# Nanobody side chains at the surface of Hsp20

The target is Hsp20 from Bacillota, a member of the small heat shock protein family of chaperones.

Target sequence: MLSLTSWNPYGEFARMAEEQRHMRFPDSPFLDMKGQPYDRMPGPTVDIHETEKEVLVSAEIPGANPDELDITVDDMQITISGEIKRRADRERDGYRMVERRYGRFSRTVPLPVEVKPDEAWADYHHGVLEVRINKVENGRIRSRKLKVNTQQH

Starting nanobody (VHH): QVQLVESGGGLVQAGGSLKVSCAASGRDFSDYTMAWFRQAPGKEREFVSGISSGGSTNYADSVKGRFTISRDNTKNTVSLQMDSLKPEDTAVYYCAAEKSATVRTRLDSKYDYWGQGTQVTVSS

This is the structural model for those sequences.
């Protein structure tokens, strides 16, 4: 019973609801019951970098309006949500190729260590959201490369 | 309702120092994130520095090492000490506050309350 997967993680109910709303990555937009695109996209790709004092989260969200990004930080996770909107002023029958992803997204990413949510600062530039969060001194640790710590101390 | 009043602006020679302050009236000041923005003539308003309710600070790259933000929760004030001033620091400096944010931001649209501004002029 070491597998975290057991049936439950995606719970039958959660799986059914999620398949209606977001795709397992995916290739296609989300659809409603009539097969119409439901403007929702997978969440952004993210890098997490940890230093002695802080965690740095970088998320690629090209085309976002930074005023419409929502960021929530908890002790051990961060949630980034928002929406990438289609151009409203373009004729739909003029498109010859459509490969950009549009719609609402929300992604929750676990953090490697416990952070102080009230000490997070966000900035957005060049299509990248950067969130810097101070760590809790002697806080909980979720995952770490255990390459070994050397000996003592 | 929260009111913010800046003070301490003025004229100073390049290389000099100046301290601006922002007083908040009638509120749970200690729960707010406080920030300074500035706007030079003909330019967009830009983030200068911020300080969270818990004391975490952030600075624009252009002022790091020269400016220091601090707060005094017993007097409901936030201050910006500006050292090594340059003519490019000339601007109206605005104090801003946001209470409910879990994540502070440099984006002015996320701040709910604003002062009227205080002019800082750095002569060459």
């Amino acid at each position: 019973m070491l597998s975290l997967t057991s049936w439950n993680p995606y719970g039958e109910f959660a799986r059914m609801a999620e398949e209606q709303r977001h795709m397992r990555f995916p290739d296609s937009p989300f659809l409603d019951m009539k097969g119409q695109p439901y403007d929702r996209m997978p969440g952004p790709t993210v890098d997490i970098h940890e230093t002695e004092k802080e965690v740095l989260v970088s998320a690629e969200i090209p085309g976002a309006n930074p005023d419409e990004l929502d960021i929530t930080v908890d002790d051990m996770q961060i949630t980034i949500s928002g929406e990438i909107k289609r151009r409203a002023d373009r004729e739909r029958d003029g498109y010859r190729m459509v490969e950009r992803r549009y719609g609402r997204f929300s992604r929750t990413v676990p953090l490697p260590v416990e952070v102080k949510p009230d000490e997070a600062w966000a900035d957005y530039h060049h299509g990248v959201l950067e969130v810097r969060i101070n760590k809790v001194e002697n806080g909980r640790i979720r995952s770490r490369k255990l390459k070994v710590n050397t000996q003592q101390h | 309702q929260v009111q913010l009043v800046e003070s301490g602006g003025g004229l100073v020679q390049a290389g000099g120092s100046l301290k601006v302050s922002c007083a908040a009236s009638g509120r749970d000041f200690s729960d707010y994130t406080m920030a300074w923005f500035r706007q030079a003539p003909g330019k967009e308003r830009e983030f200068v520095s911020g300080i969270s309710s818990g004391g975490s600070t952030n600075y624009a790259d252009s002022v790091k090492g020269r400016f220091t933000i601090s707060r005094d929760n017993t007097k409901n004030t936030v201050s910006l000490q500006m050292d090594s001033l340059k003519p490019e620091d000339t601007a109206v400096y605005y104090c801003a506050a946001e209470k409910s944010a879990t994540v502070r931001t440099r984006l002015d649209s996320k701040y709910d309350y604003w002062g009227q501004g205080t002019q800082v002029t750095v002569s060459s």

Numbering runs sequentially along each chain and follows no antibody scheme. The target site has two parts: P117 to Y124, a loop leading into a strand, and a neighboring patch with helical P66 and D67, loop residue L69, and strand residues I71 and V73. The nanobody's CDR3 pairs its backbone with target A120 and A122, while residues from CDR1, CDR2 and the framework surround target W121.

All structures here are models, and every effect on binding is predicted from them, not measured. Swaps are always in the nanobody, and each variant is compared with the parent, meaning the best design so far.

## 1. V103->G

In CDR3, V103 rests against target I71, V73, A120 and W121. The glycine variant scores below the parent and has no reliable docked model. Removing the side chain probably leaves this hydrophobic patch uncovered and loosens the loop, so valine stays.

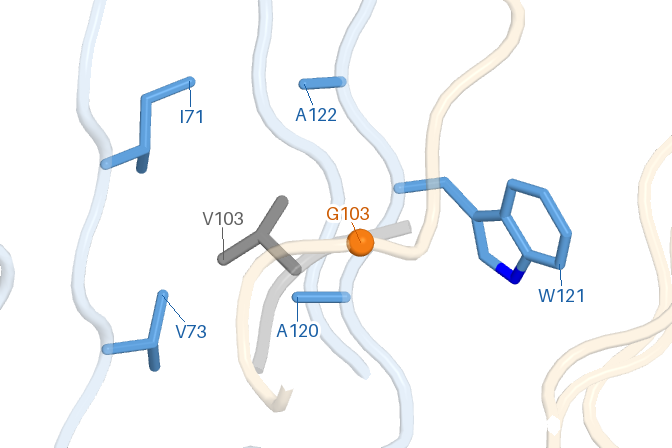
V103->G laid onto the parent's pose near target I71, V73, A120 and W121, with the old side chain gray, the new residue orange and target residues blue. These views use one predicted model apiece and draw its polar contacts as dashes; the description keeps to bonds found in a majority of the models.

## 2. L107->I

CDR3 residue L107 contacts target P66. With isoleucine, the design is expected to be a stronger binder and becomes the parent. I107 keeps P66 and also reaches D123, suggesting that the same nonpolar bulk fits better when it branches nearer the backbone.

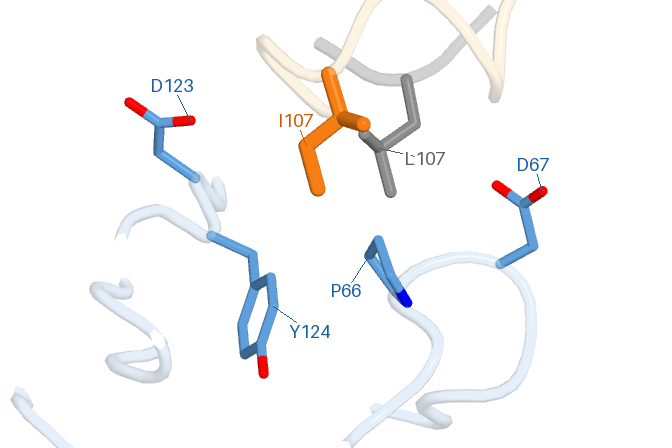
L107->I beside target P66, D67, D123 and Y124.

## 3. G54->S

G54, in CDR2, has no consistent contact with the target. Serine scores about level with the parent. It only grazes target D118, apparently too peripheral a contact to matter, and is not kept.

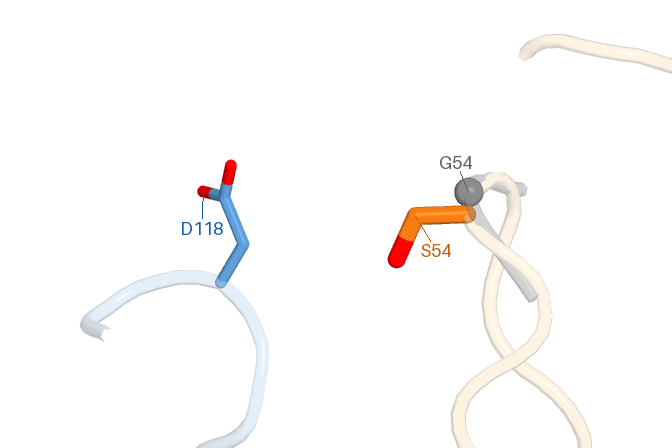
G54->S with target D118.

## 4. N58->S, T105->V and K110->R

N58 in CDR2 lies against target W121. In CDR3, T105 brushes W121 and A122, while K110 contacts D67 and hydrogen bonds to the backbone of P66 and D67. Together the swaps score above the parent, and all three carry forward.

S58 and V105 keep their predecessors' contacts. R110 still lies against D67, but now bonds to the backbone of P66 and L69, and nanobody R104 picks up a hydrogen bond to the A120 backbone. Arginine's broad, charged tip may suit these carbonyls, though no single swap can be credited.

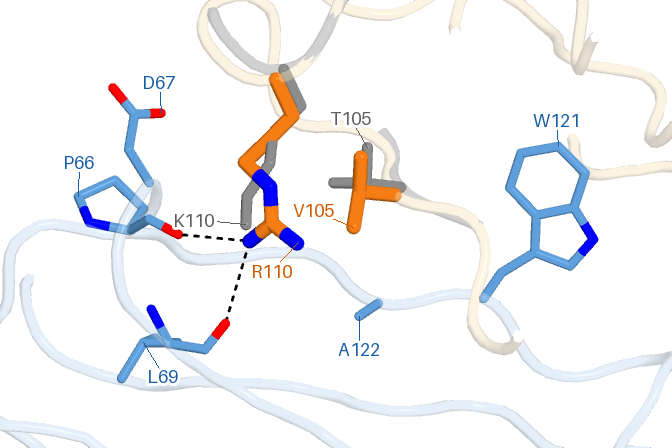
K110->R and T105->V with target P66, D67, L69, W121 and A122.

## 5. T33->L, T102->P and R104->Q

T33 in CDR1 contacts target W121, and T102 in CDR3 skims P117. R104 lies against D118 and W121, hydrogen bonds to the backbone of P117, D118 and A120, and pairs its own backbone with A120 and A122.

This variant is expected to be a much weaker binder and is dropped. It cannot be placed on the target with confidence. Leucine might crowd W121, proline might distort CDR3, or glutamine might be a poor substitute for arginine, but these effects cannot be separated.

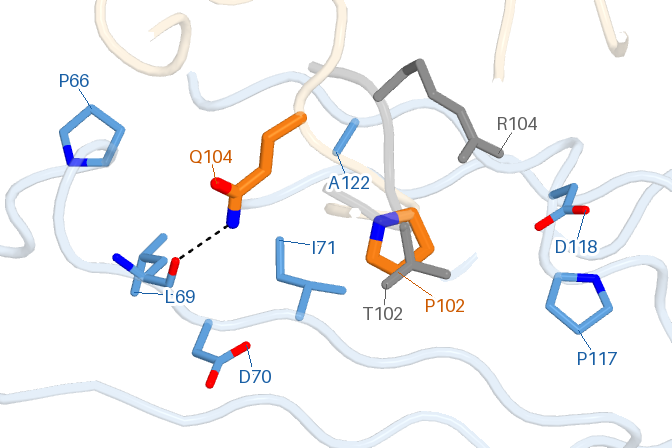
R104->Q and T102->P with target residues including I71, P117, D118 and A122.

## 6. V105->T, I107->A and R110->K

V105 lightly touches target W121 and A122, I107 contacts P66 and D123, and R110 sits against D67 while bonding to the P66 and L69 backbone. The combination scores far below the parent, which stands.

No dependable pose emerges. T105 and K110 were both present in earlier designs that docked, so the loss of bulk at 107 is the natural suspect, although it is not isolated here.

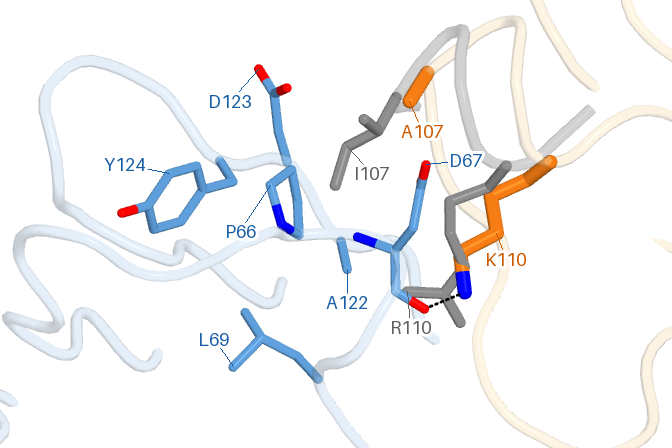
R110->K and I107->A with target P66, D67, L69, D123 and Y124.

## 7. S58->V, V105->I and R110->L

S58 contacts target W121, V105 grazes W121 and A122, and R110 engages P66, D67 and L69. The result is expected to be a far weaker binder, so none of the swaps is kept. Its placement is uncertain. Leucine cannot supply arginine's side-chain hydrogen bonds, and the extra bulk at 58 or 105 could also contribute.

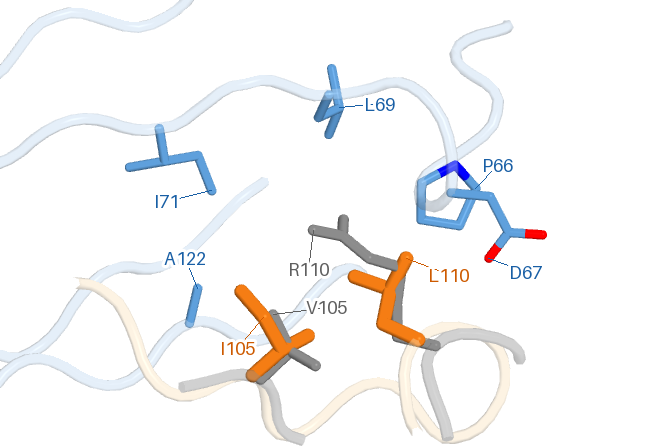
R110->L and V105->I with target P66, D67, L69, I71 and A122.

## 8. S56->L

In CDR2, S56 rests against target E119 and hydrogen bonds to W121. Leucine scores well below the parent, without a trustworthy pose, and is discarded. The likely trouble is that a small hydrogen-bonding group gives way to a larger, greasy one beside an acidic residue.

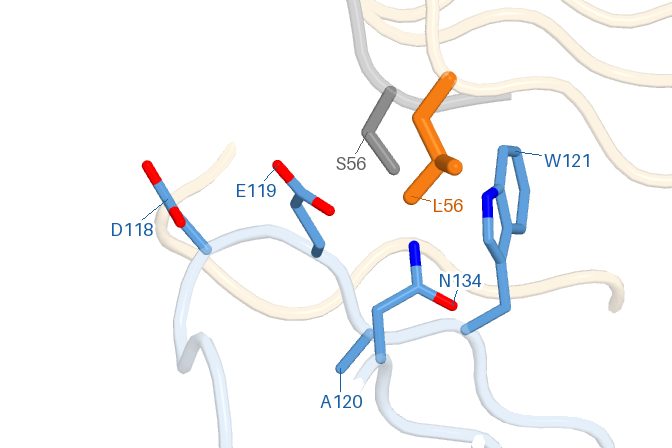
S56->L with target D118, E119, A120, W121 and N134.

## 9. R104->M

R104 contacts target D118 and W121, bonds to the backbone of P117, D118 and A120, and pairs its main chain with A120 and A122. The methionine variant is expected to be a much stronger binder and takes over as parent.

M104 preserves the main-chain pairing and lies against E119 and W121, giving up the side-chain hydrogen bonds. A flexible, nonpolar chain plausibly fits beside the tryptophan without the cost of pulling a charge out of water. Arginine's bonds were apparently worth less than they looked.

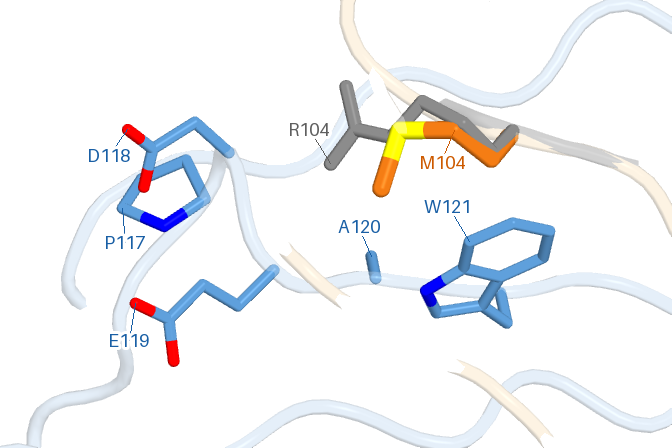
R104->M with target P117, D118, E119, A120 and W121.

## 10. I107->T

In the current parent, I107 contacts target P66, D123 and Y124. Threonine scores below it, so isoleucine remains. T107 loses P66 and only brushes the other two. Both residues are beta-branched, which suggests that this spot also needs isoleucine's reach and nonpolar surface.

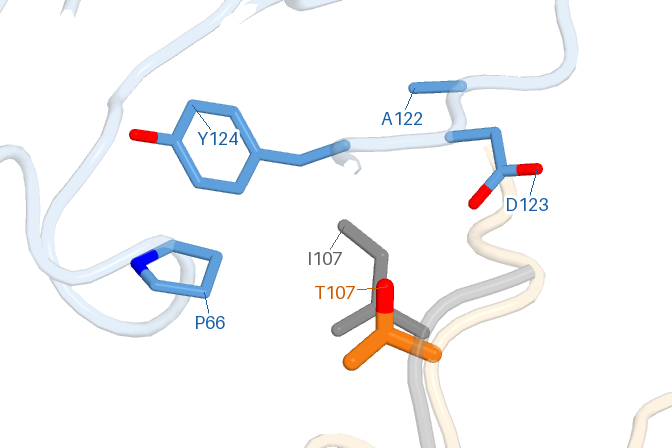
I107->T with target P66, A122, D123 and Y124.

## 11. G50->V, V105->T and R110->F

G50 in CDR2 just reaches target W121, and V105 skims W121 and A122. R110 now bonds to the P66 backbone and lies against D67. Scoring far below the parent, this combination is set aside.

The modelling finds no convincing complex. Valine may crowd the space near W121 and phenylalanine lacks arginine's hydrogen-bond donors, but the blame cannot be assigned.

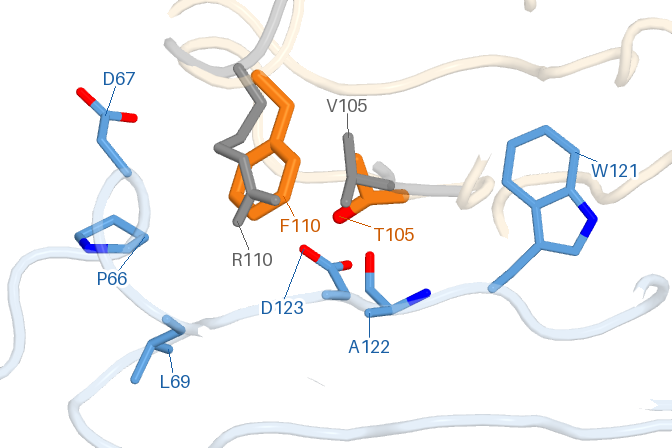
R110->F and V105->T laid onto the parent's pose, with target P66, D67, L69, W121 and A122.

## 12. R110->Q

R110 contacts target D67 and donates a hydrogen bond to the P66 backbone. With glutamine, the nanobody is expected to be a weaker binder, and arginine is retained. Q110 hydrogen bonds to D67 but loses the P66 link. A shorter, neutral donor seems only a partial replacement beside this aspartate.

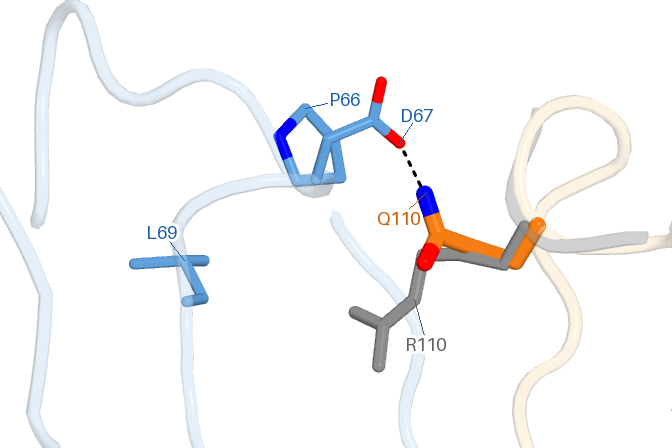
R110->Q with target P66, D67 and L69.

## 13. R110->I

The same arginine, with its contacts to target P66 and D67, becomes isoleucine. This scores far below the parent and is not adopted. No reliable pose results. Isoleucine has neither charge nor a side-chain donor, so its larger drop compared with glutamine points to a need for polar chemistry here.

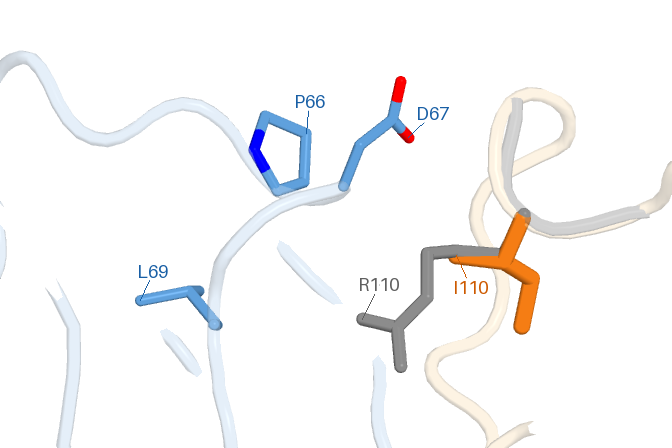
R110->I laid onto the parent's pose, with target P66, D67 and L69.

## 14. S56->G

S56, which touches target E119 and hydrogen bonds to W121, loses its side chain. The variant is expected to be a much weaker binder, and serine stays. Docking is again uncertain. Crowding cannot explain both glycine and leucine, so the missing hydroxyl is the likeliest common cause.

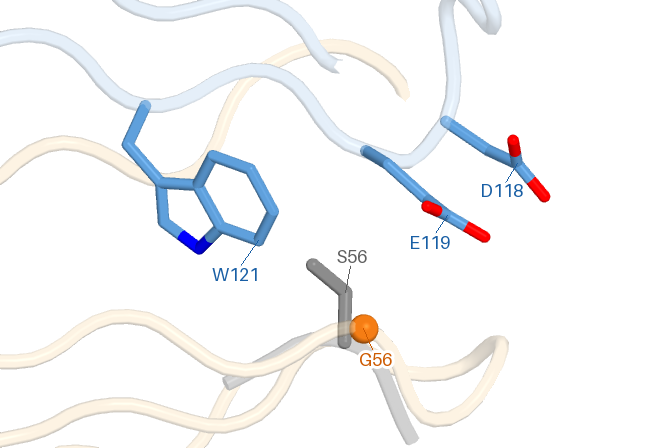
S56->G with target D118, E119 and W121.

## 15. V105->L

V105 makes only glancing contact with target W121 and A122. Leucine falls far below the parent in score and is dropped. L105 sits more firmly against A122 and no longer touches W121, which hardly explains so large a loss. Beta-branched valine or threonine may better support the extended backbone between the pairing residues 104 and 106.

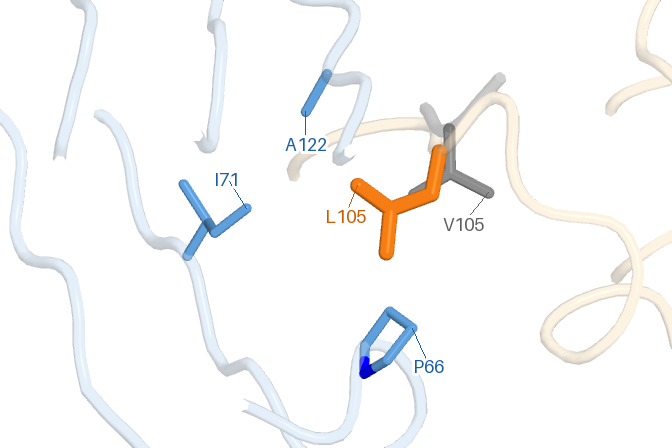
V105->L with target P66, I71 and A122.

## 16. I51->L

I51 in CDR2 has a marginal contact with target W121. The leucine variant is expected to be a far weaker binder, leaving the parent in place. L51 makes the same faint contact, so the interface offers no explanation. Altered packing within the nanobody is one possibility.

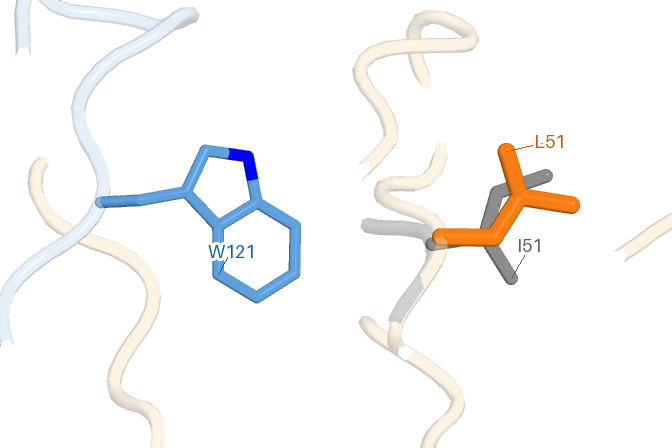
I51->L with target W121.

## 17. G50->F

G50 sits at the fringe of contact with target W121. Phenylalanine scores far below the parent, yields no credible pose and is not kept. The ring probably intrudes on the space W121 occupies, which would also fit the earlier combination containing V50.

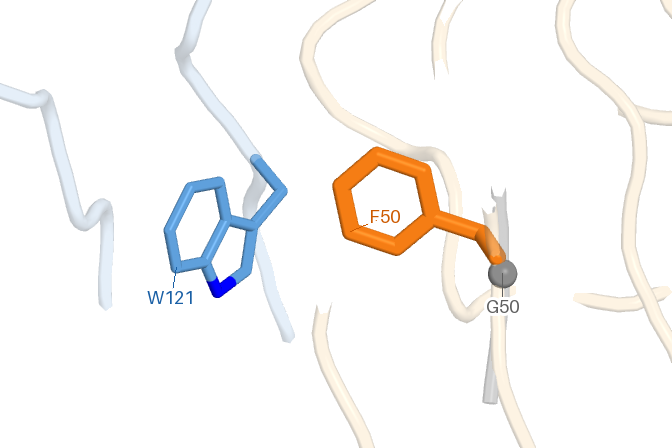
G50->F with target W121.

## What this target wants from a binder

The best design is variant 9, which carries N58->S, R104->M, T105->V, L107->I and K110->R. It is expected to be a much stronger binder than the starting nanobody, and its interface is modelled with confidence.

Final sequence: QVQLVESGGGLVQAGGSLKVSCAASGRDFSDYTMAWFRQAPGKEREFVSGISSGGSTSYADSVKGRFTISRDNTKNTVSLQMDSLKPEDTAVYYCAAEKSATVMVRIDSRYDYWGQGTQVTVSS

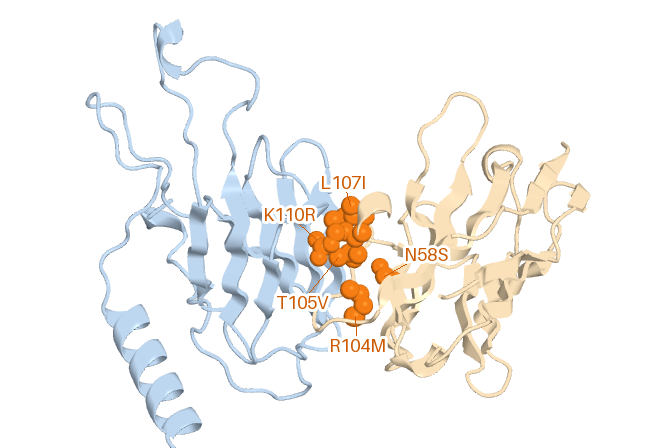
The final complex, with the target pale blue, the nanobody pale orange and side chains that differ from the start shown as orange spheres.

The predictions favor a CDR3 that pairs its backbone with target A120 and A122 through residues 104 and 106, with well-fitted nonpolar side chains around that pairing. Valine at 103 covers target I71, V73 and A120, methionine at 104 lies against E119 and W121, and isoleucine at 107 spans P66, D123 and Y124.

Near target P66 and D67, they favor a long, positively charged donor at 110, with arginine the best supported. Nanobody R106 forms a salt bridge with D123 and S109 hydrogen bonds to D67, though neither was varied. Around target W121, the favored arrangement is T33, F47 and S58 making contact, S56 supplying a hydrogen bond, and G50 leaving room.

The changes to avoid, by these predictions, are shrinking 103 or 107, making 110 hydrophobic, losing the hydroxyl at 56 and adding bulk at 50. Even conservative-looking swaps to leucine at 51 and 105 are strongly disfavored, so a residue with little target contact is not necessarily free to change.